# Reading a nanobody interface, one substitution at a time

The target is a DUF3806 domain-containing protein from Erythrobacter, and the binder is a nanobody, a small single-domain antibody. Every structure and every binding outcome described here is a computer's prediction, not a laboratory measurement.

Target sequence: MTFNISPLPEGQIRALRASFASLSSGSDETDFITVEEIQSTYDALLASKEMDEESLVALGVAFGEMICAQGDFEWVKLEDEYGSGPALALVGWDVVCSPIDMIEKRLEDGDAVDLVELCSDTIATIDRVVQAGEAGPRKP

Starting nanobody: EVQLVESGGGLVQAGESLRLSCAASGSISNAYAVGWYRQPPGKQREGVAAIYGNGFTQYAESVKGRFAISKANAKNTVYLQMNSLRPEDTAVYYCKVHYFKEDYWGQGTQVTVSS

The predicted pose of the binder on its target:
């Protein structure tokens, strides 16, 4: 199995930003998205058992920004033999994670998740893969 | 413990520009978000602009197109470029850094825009 990492088109980056921004509701203090609000959004989706795609994507992008805060990641287009979509790649390496898919799976499984902990676990896993030589270098 | 010190405020005429700086005593590279809030006279504090993870930005509708947030991680500094200032932009401006488990606020810097 192989995959290809390439720059995410600017139009798709704008779509991710708009999706992320949809988590806020105007110009008051709650307009600026916090980790507490991201967690509350996850918990609400889990409790409602409704898989609203717009909310799922927004939450997944917000979780992706948590990962970006904890390492040198960039949004990329990830392609394989079955399709393509946005993912995060560690700059300089061919290691990726798919934060939208990660959130979707946990919601589908009905898992109560601490998103800070999930982010920390994801970073630890990526670090292990790189340190074990299981990821190769890549050119930006 | 991170301390935030704002600078660059002052008295200006409508239509002029100001650039605010927020110097952090610690790293902001691992902050989830860094942002600017303001408190107009006699009103509640309100969000102005935020910059997240790898550079996503968000602005209050009242400032879109006029204000620009940026950060320099190597300098632990956040900036707010404020163009085409209006009297209603008069406020104390506060810097905020949001980490996963804690927030830090600056002391504020006064911006006064006269007509």
């Amino acid at each position: 199995m192989t995959f290809n990492i390439s720059p995410l088109p600017e139009g798709q980056i704008r779509a991710l930003r708009a999706s992320f921004a949809s988590l806020s509701s105007g110009s008051d203090e709650t307009d600026f998205i916090t980790v507490e609000e991201i967690q509350s959004t996850y918990d609400a989706l889990l409790a409602s058992k409704e898989m609203d795609e717009e909310s799922l994507v927004a939450l997944g992008v917000a979780f992706g920004e948590m990962i970006c805060a904890q390492g040198d990641f960039e949004w990329v287009k990830l392609e394989d033999e079955y399709g393509s979509g946005p993912a995060l790649a560690l700059v300089g390496w061919d290691v990726v994670c798919s934060p939208i898919d990660m959130i979707e799976k946990r919601l589908e499984d009905g898992d109560a998740v601490d998103l800070v902990e999930l982010c920390s676990d994801t970073i630890a896993t990526i670090d292990r893969v790189v340190q074990a030589g299981e990821a190769g270098p890549r050119k930006p | 413990e991170v301390q935030l010190v704002e600078s660059g405020g002052g008295l200006v005429q409508a239509g002029e520009s100001l650039r605010l700086s927020c110097a952090a005593s610690g790293s902001i590279s691992n902050a989830y978000a860094v942002g600017w809030y303001r408190q107009p006279p006699g009103k509640q504090r309100e969000g102005v602009a935020a910059i997240y993870g790898n550079g996503f930005t968000q602005y209050a509708e009242s400032v879109k197109g006029r204000f620009a947030i940026s950060k320099a991680n190597a300098k632990n500094t956040v900036y707010l470029q404020m163009n085409s200032l209006r009297p209603e932009d008069t406020a104390v401006y506060y810097c905020k850094v949001h980490y996963f488990k804690e927030d830090y606020w600056g002391q504020g810097t006064q911006v006064t825009v006269s007509s």

Residues are numbered sequentially along each chain. The target's site combines helices and loops. Hydrophobic side chains such as F20, V35, I38 and M66 lie among charged ones, including R17, E65 and D114. The nanobody meets them with its three variable loops, CDR1, CDR2 and CDR3. Each step alters the best design so far, the incumbent, and a change is kept only if the result is predicted to bind better.

## Step 1: Y52V/N54L

Both positions are in CDR2. The binder's Y52 lies against target F20 and I33 and hydrogen-bonds to the backbone of I33. N54 touches C68, and its own backbone bonds to E65. Following Y52V/N54L, how does the binder compare with the incumbent?

It is predicted to bind far worse, so the starting design remains the incumbent. The model finds no reliable placement for either new residue. Valine has neither tyrosine's ring nor its hydroxyl, which may matter here, but the pair cannot be separated.

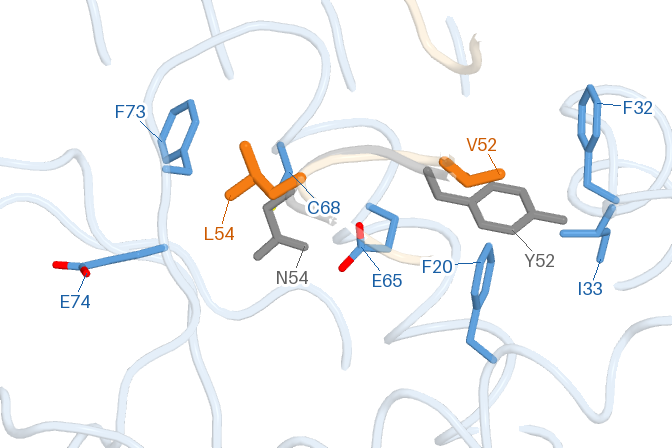
Close-up of Y52V/N54L, with the old side chains gray, the new ones orange and target residues, including F20, I33, E65 and C68, blue. These views use one predicted model apiece and draw its polar contacts as dashes; some don't hold up in repeat predictions, and the text doesn't count them.

## Step 2: Y99L

Y99 is in CDR3 and has no lasting contact with the target. Is binding impaired by replacing it with leucine?

Yes, severely, according to the prediction, and the incumbent stays. L99 makes no lasting contact either. Elsewhere, the backbone bonds from G53 and N54 to target E65 disappear, while Y32 gains contacts with I33 and T34. These shifts do not clearly explain so large a fall.

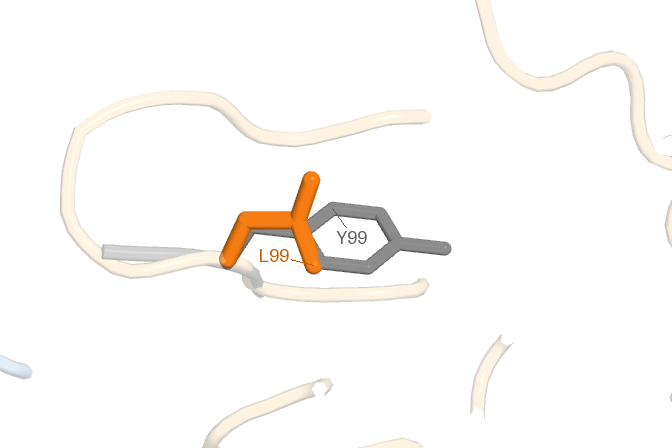
Close-up of Y99L, where no target residue is close enough to be drawn.

## Step 3: Y32V/A50I

In CDR1, Y32 sits among target F20, V35, I38, E65 and M66, and hydrogen-bonds to the backbone of A62. In CDR2, A50 touches target F32. Would the Y32V/A50I variant bind less well than the incumbent?

Yes, far less well by the model's reckoning; the incumbent is unchanged. Neither new residue is placed with confidence. Valine is smaller than tyrosine and lacks its ring, so it probably fills the site poorly, though A50I may contribute too.

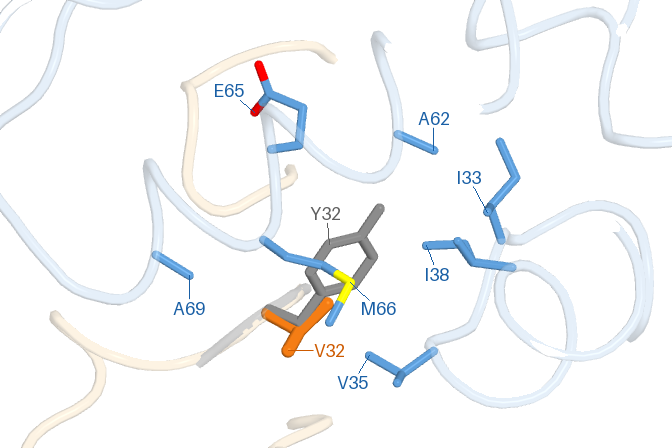
Close-up of Y32V, laid onto the earlier design's pose, with target residues including V35, I38, E65 and M66.

## Step 4: A31R

A31, also in CDR1, makes only slight contact with target A69. Following A31R, how does the binder compare with the incumbent?

It is predicted to be far worse, and the substitution is dropped. R31 has no dependable position in the model. Arginine is much larger than alanine, and there may be little room for it here.

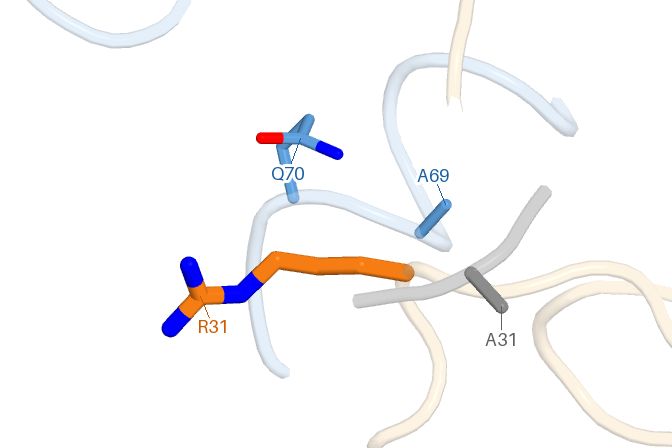
Close-up of A31R, laid onto the earlier design's pose, with target residues A69 and Q70.

## Step 5: S29A/Y32K

S29 lightly touches target A69, while Y32 has the broad set of contacts described in step 3. Is binding impaired by S29A/Y32K?

Yes, badly, the prediction says, and the incumbent holds. Neither residue gets a trustworthy pose. Lysine brings a flexible, charged chain where an aromatic ring sat among mostly hydrophobic neighbors, a likely mismatch, although S29A changes at the same time.

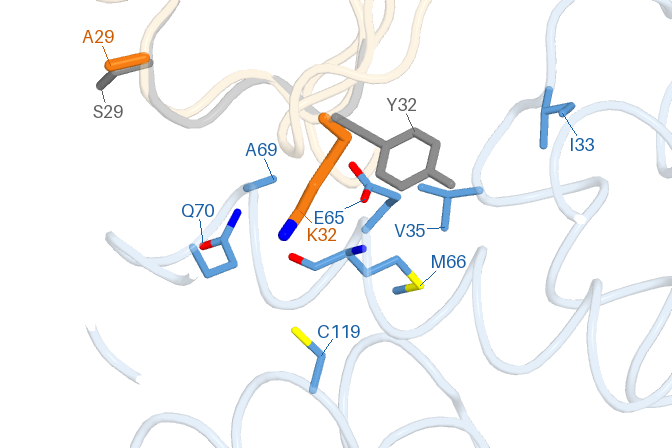
Close-up of S29A/Y32K, laid onto the earlier design's pose, with target residues including V35, E65, M66 and A69.

## Step 6: F56Y

F56, in CDR2, lies against target L16, R17, F20, V61, E65 and W75. Tyrosine keeps the ring and adds a hydroxyl. Would the F56Y variant bind less well than the incumbent?

Yes, less well in the model, so F56 stays for now. Y56 touches only R17, F20 and A21. N54 gains a hydrogen bond to E65, but the backbone bonds from G53 and N54 to that residue are lost. The narrower contact of Y56 may account for the decline.

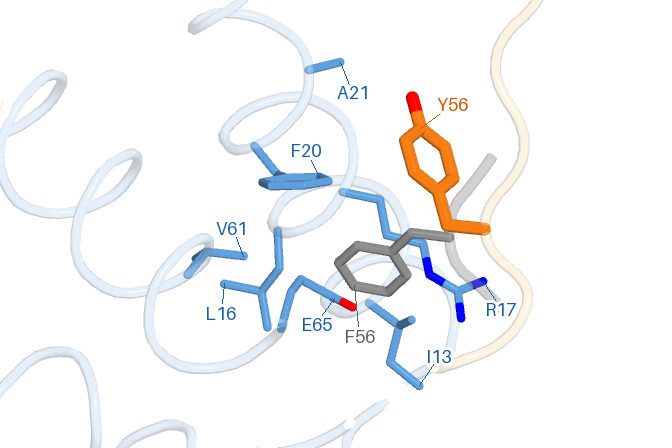
Close-up of F56Y, with target residues including L16, R17, F20 and E65.

## Step 7: F56Y/K101R

F56Y returns, now joined by a CDR3 substitution. K101 only brushes target V116. Following F56Y/K101R, how does the binder compare with the incumbent?

It is predicted to bind better and becomes the new incumbent. R101 forms a salt bridge with target D114 and lies against V116, while Y56 keeps R17 and F20. Because F56Y alone was predicted to be worse, the gain seems to depend on K101R, plausibly through the pairing of opposite charges.

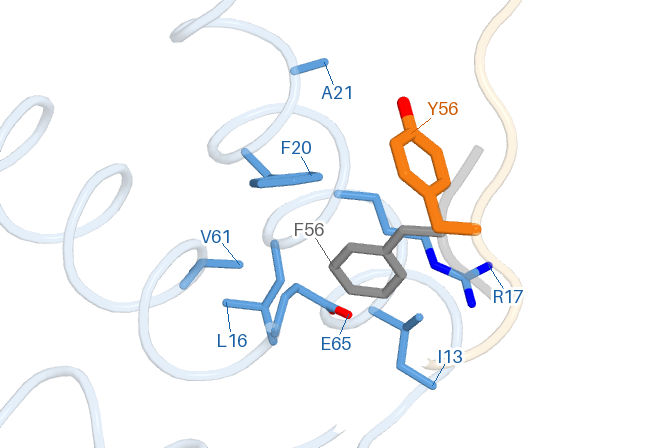
Close-up of F56Y, with target residues including R17, F20, A21 and E65.

## Step 8: Y32N/Y52K

In the new incumbent, Y32 contacts target V35, I38, E65 and M66. Y52 still touches F20 and I33 and bonds to the backbone of I33. Is binding impaired by Y32N/Y52K?

Yes, by a wide margin in the prediction, and both tyrosines stay. The model cannot settle either replacement. Two aromatic rings give way to polar or charged chains, which probably suit the hydrophobic neighbors less well.

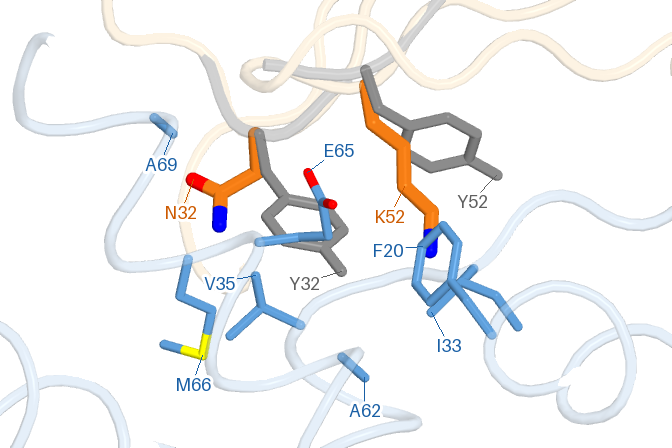
Close-up of Y32N/Y52K, laid onto the earlier design's pose, with target residues including F20, I33, V35 and M66.

## Step 9: A31I

Position 31 comes up again, this time with an uncharged side chain. A31 still makes only slight contact with target A69. Would the A31I variant bind less well than the incumbent?

Yes, much less well, the model predicts, and alanine remains. I31 has no reliable pose. Since isoleucine carries no charge, size looks like a likelier problem here than charge alone.

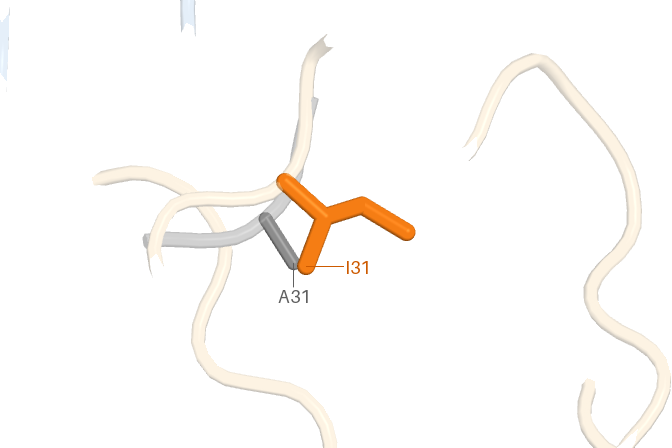
Close-up of A31I, where no target residue is close enough to be drawn.

## Step 10: Y32F/G53L

Y32F removes only a hydroxyl from the ring that meets V35, I38, E65 and M66. G53, in CDR2, lightly touches target A69. Following Y32F/G53L, how does the binder compare with the incumbent?

It is predicted to bind worse, and neither substitution is kept. F32 retains its predecessor's contacts and adds F20, while L53 reaches C68 and A69. However, N30 loses its backbone bond to Q70, and Y56 moves off R17. Leucine's bulk may disturb its neighbors, but the pair leaves this unproven.

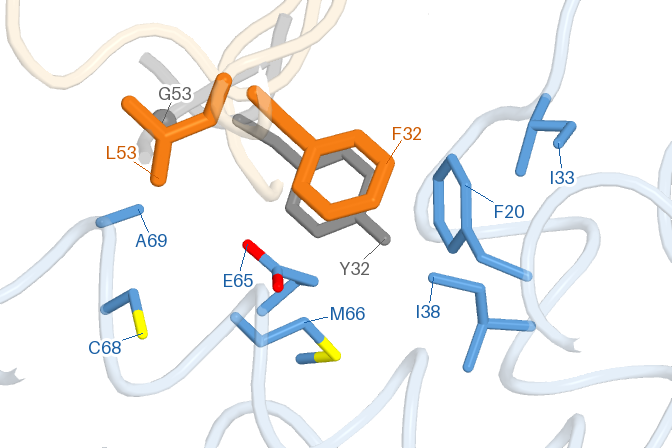
Close-up of Y32F/G53L, with target residues including F20, I38, M66, C68 and A69.

## Step 11: Y32K/Y52L

Here the same two tyrosines as in step 8 become lysine and leucine, putting their contacts with V35, I38, E65 and M66, and with F20 and I33, at stake. Is binding impaired by Y32K/Y52L?

Yes, heavily, in the model's estimate, and the incumbent stands. Neither residue is placed convincingly. Leucine is hydrophobic but has no ring or hydroxyl, so it cannot reproduce all that Y52 does.

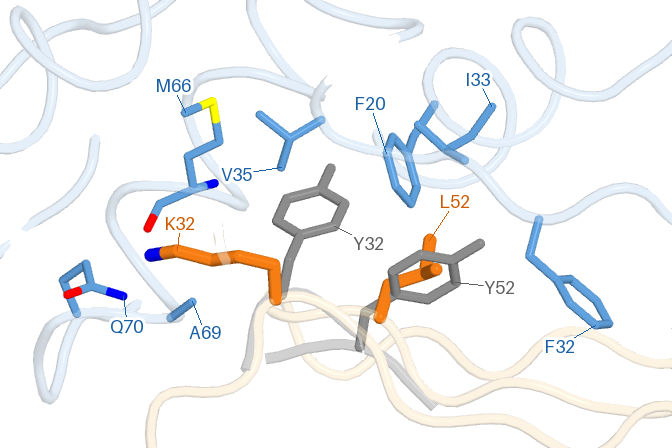
Close-up of Y32K/Y52L, laid onto the earlier design's pose, with target residues including F20, I33, V35 and M66.

## Step 12: Y32H

Now Y32 changes alone. Histidine also has a ring, but a smaller and more polar one, to set against V35, I38, E65 and M66. Would the Y32H variant bind less well than the incumbent?

Yes, far less well, according to the prediction, and Y32 is retained. H32 has no dependable pose. With no partner to share the blame, histidine itself appears unsuitable, perhaps because of its size and polarity.

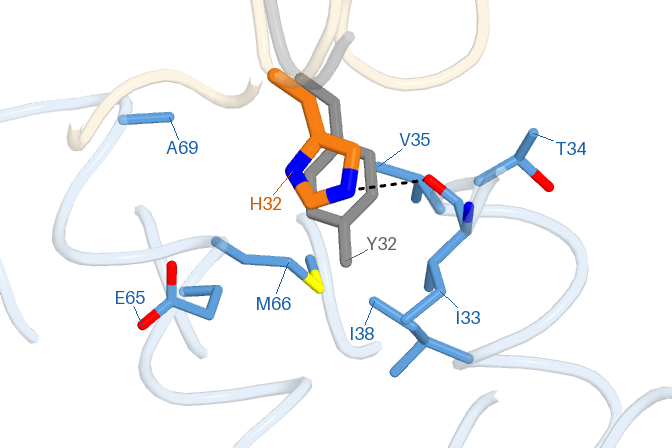
Close-up of Y32H, with target residues including V35, I38, E65 and M66.

## Step 13: G53N/F100P

G53 lightly touches target A69. F100, in CDR3, lies against M66, Q70, V116 and C119. Following G53N/F100P, how does the binder compare with the incumbent?

It is predicted to be far worse, so both original residues stay. The model gives neither replacement a firm position. Proline is smaller than phenylalanine and has no aromatic ring, which may cost contact, but G53N could share responsibility.

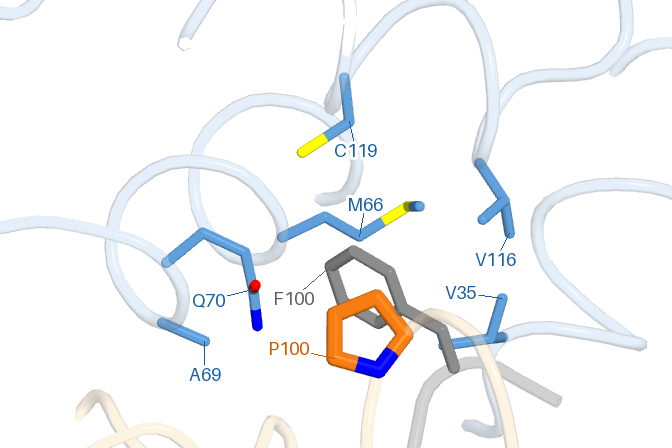
Close-up of F100P, with target residues including M66, Q70, V116 and C119.

## Step 14: Y32F/R101K

Y32F reappears, this time with a change at R101, which forms the salt bridge to target D114 and touches V116. Lysine keeps the positive charge. Is binding impaired by Y32F/R101K?

Yes, strongly, the prediction indicates, and R101 remains. Neither new residue has a reliable pose. Lysine may not replace arginine's contacts despite its matching charge, but the pair does not isolate that effect.

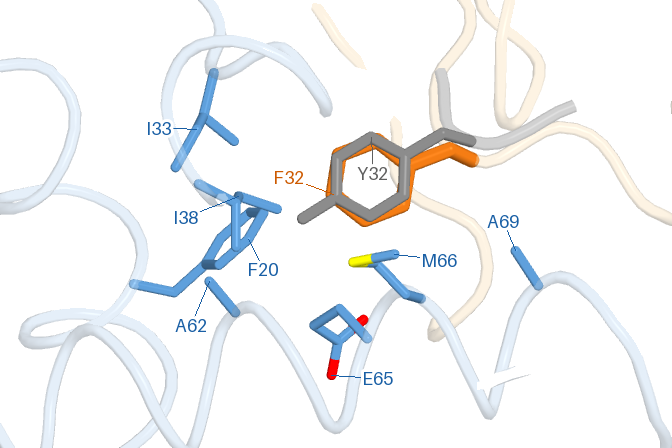
Close-up of Y32F, with target residues including F20, I38, E65 and M66.

## Step 15: A31M/K96R

A31 still just grazes target A69, and K96, in CDR3, just grazes T34. Would the A31M/K96R variant bind less well than the incumbent?

Yes, far less well in the model, and neither change is carried forward. Both residues lack a confident placement. Methionine is another larger side chain at position 31, so crowding is again plausible, with K96R a possible contributor.

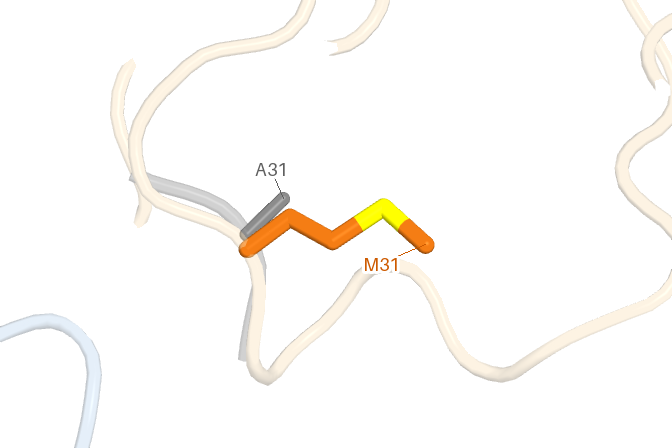
Close-up of A31M, laid onto the earlier design's pose, where no target residue is close enough to be drawn.

## Step 16: Y32F/F100L

Y32F now comes with F100L. The old residues contact V35, I38, E65 and M66 from position 32, and M66, Q70, V116 and C119 from position 100. Following Y32F/F100L, how does the binder compare with the incumbent?

It is predicted to bind better and becomes the new incumbent. F32 keeps its earlier contacts and adds F20, I33 and T34. L100 keeps all but C119. A ring without a hydroxyl may suit these largely hydrophobic surroundings, though the pair shares the credit. One blemish is that binder D103 now lies near target E36, which has the same charge.

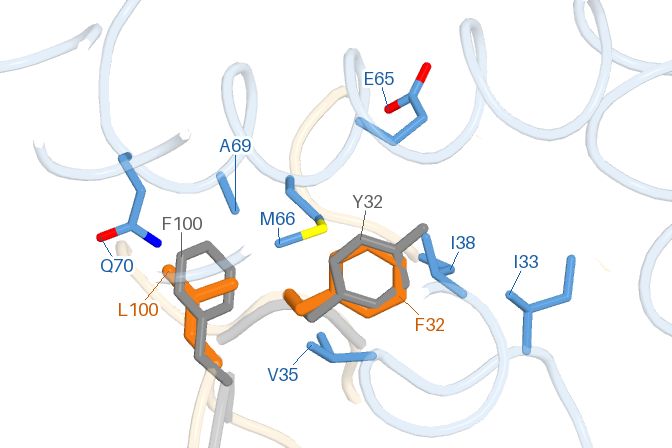
Close-up of Y32F/F100L, with target residues including I33, V35, I38, M66 and Q70.

## Step 17: H98Q

H98, in CDR3, touches target T34 and V35 and hydrogen-bonds to the backbone of V35. Is binding impaired by H98Q?

No, it is predicted to be about the same, and the incumbent keeps H98. Q98 retains the hydrogen bond and the contact with T34 but loses its packing against V35. Both side chains are polar and can form hydrogen bonds, which may be why the exchange is tolerated.

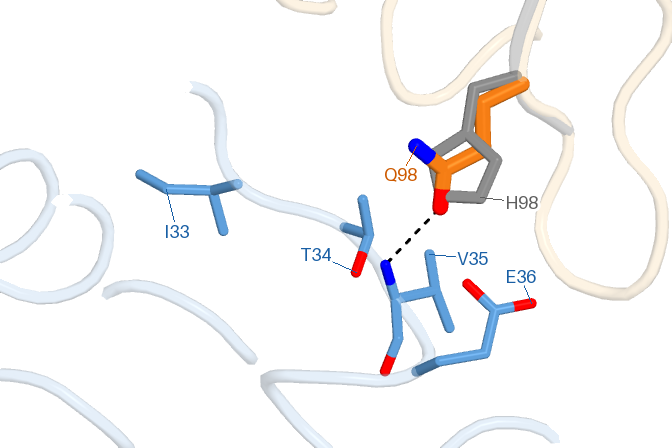
Close-up of H98Q, with target residues I33, T34, V35 and E36.

## Step 18: N54S

In the incumbent, N54 touches only target C68. Serine is smaller but still polar. Would the N54S variant bind less well than the incumbent?

No, it is predicted to bind better, and it takes over as the incumbent. The side chain of S54 hydrogen-bonds to R17 and E65, its backbone also bonds to E65, and contact with C68 remains. G53 regains a backbone bond to E65, and the D103–E36 clash of charges is gone. These added polar contacts probably help.

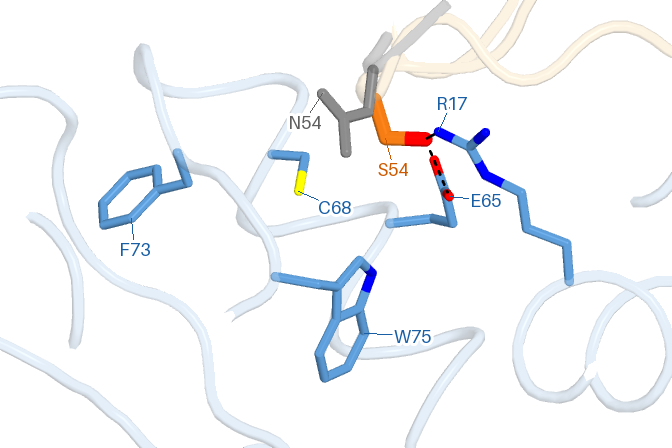
Close-up of N54S, with target residues including R17, E65 and C68.

## The design that results

The best design overall is the one from step 18. It carries Y32F, N54S, F56Y, F100L and K101R, and is predicted to bind far better than the starting nanobody.

Final nanobody: EVQLVESGGGLVQAGESLRLSCAASGSISNAFAVGWYRQPPGKQREGVAAIYGSGYTQYAESVKGRFAISKANAKNTVYLQMNSLRPEDTAVYYCKVHYLREDYWGQGTQVTVSS

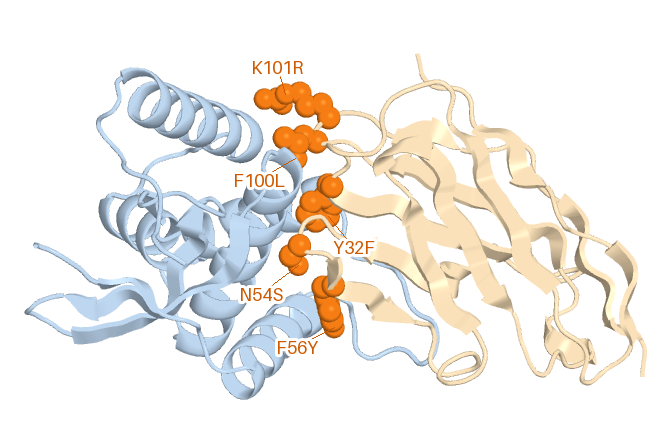
The whole final complex, with the target pale blue, the binder pale orange and the side chains that differ from the start shown as orange spheres.

## What this target wants from a binder

The predictions favor a large aromatic side chain at binder position 32, set among target F20, V35, I38 and M66. Phenylalanine appears in the best design, but its effect was never isolated, and it also appeared in two losing pairs. Valine, lysine, asparagine and histidine all fared badly there, though only histidine was tried alone.

At position 52, tyrosine is the safest choice, joining contact with F20 and I33 to a hydrogen bond. Its replacements always came with other changes, so the evidence is suggestive. Position 54 favors a small polar residue: serine can bond to both R17 and E65. Position 53 is best left as glycine, although its two replacements were also tested only in pairs.

In CDR3, arginine at 101 is favored for its salt bridge with D114, and leucine at 100 is compatible with the best design. Position 98 accepts histidine or glutamine, both of which bond to the backbone of V35. Tyrosine at 56 is worth keeping only with caution, since it looked worse alone and succeeded alongside K101R.

The predictions advise against larger side chains at position 31, where arginine, isoleucine and methionine all accompanied steep losses. They also favor leaving Y99 alone: a residue without a lasting target contact can still matter, even when the contacts do not say why.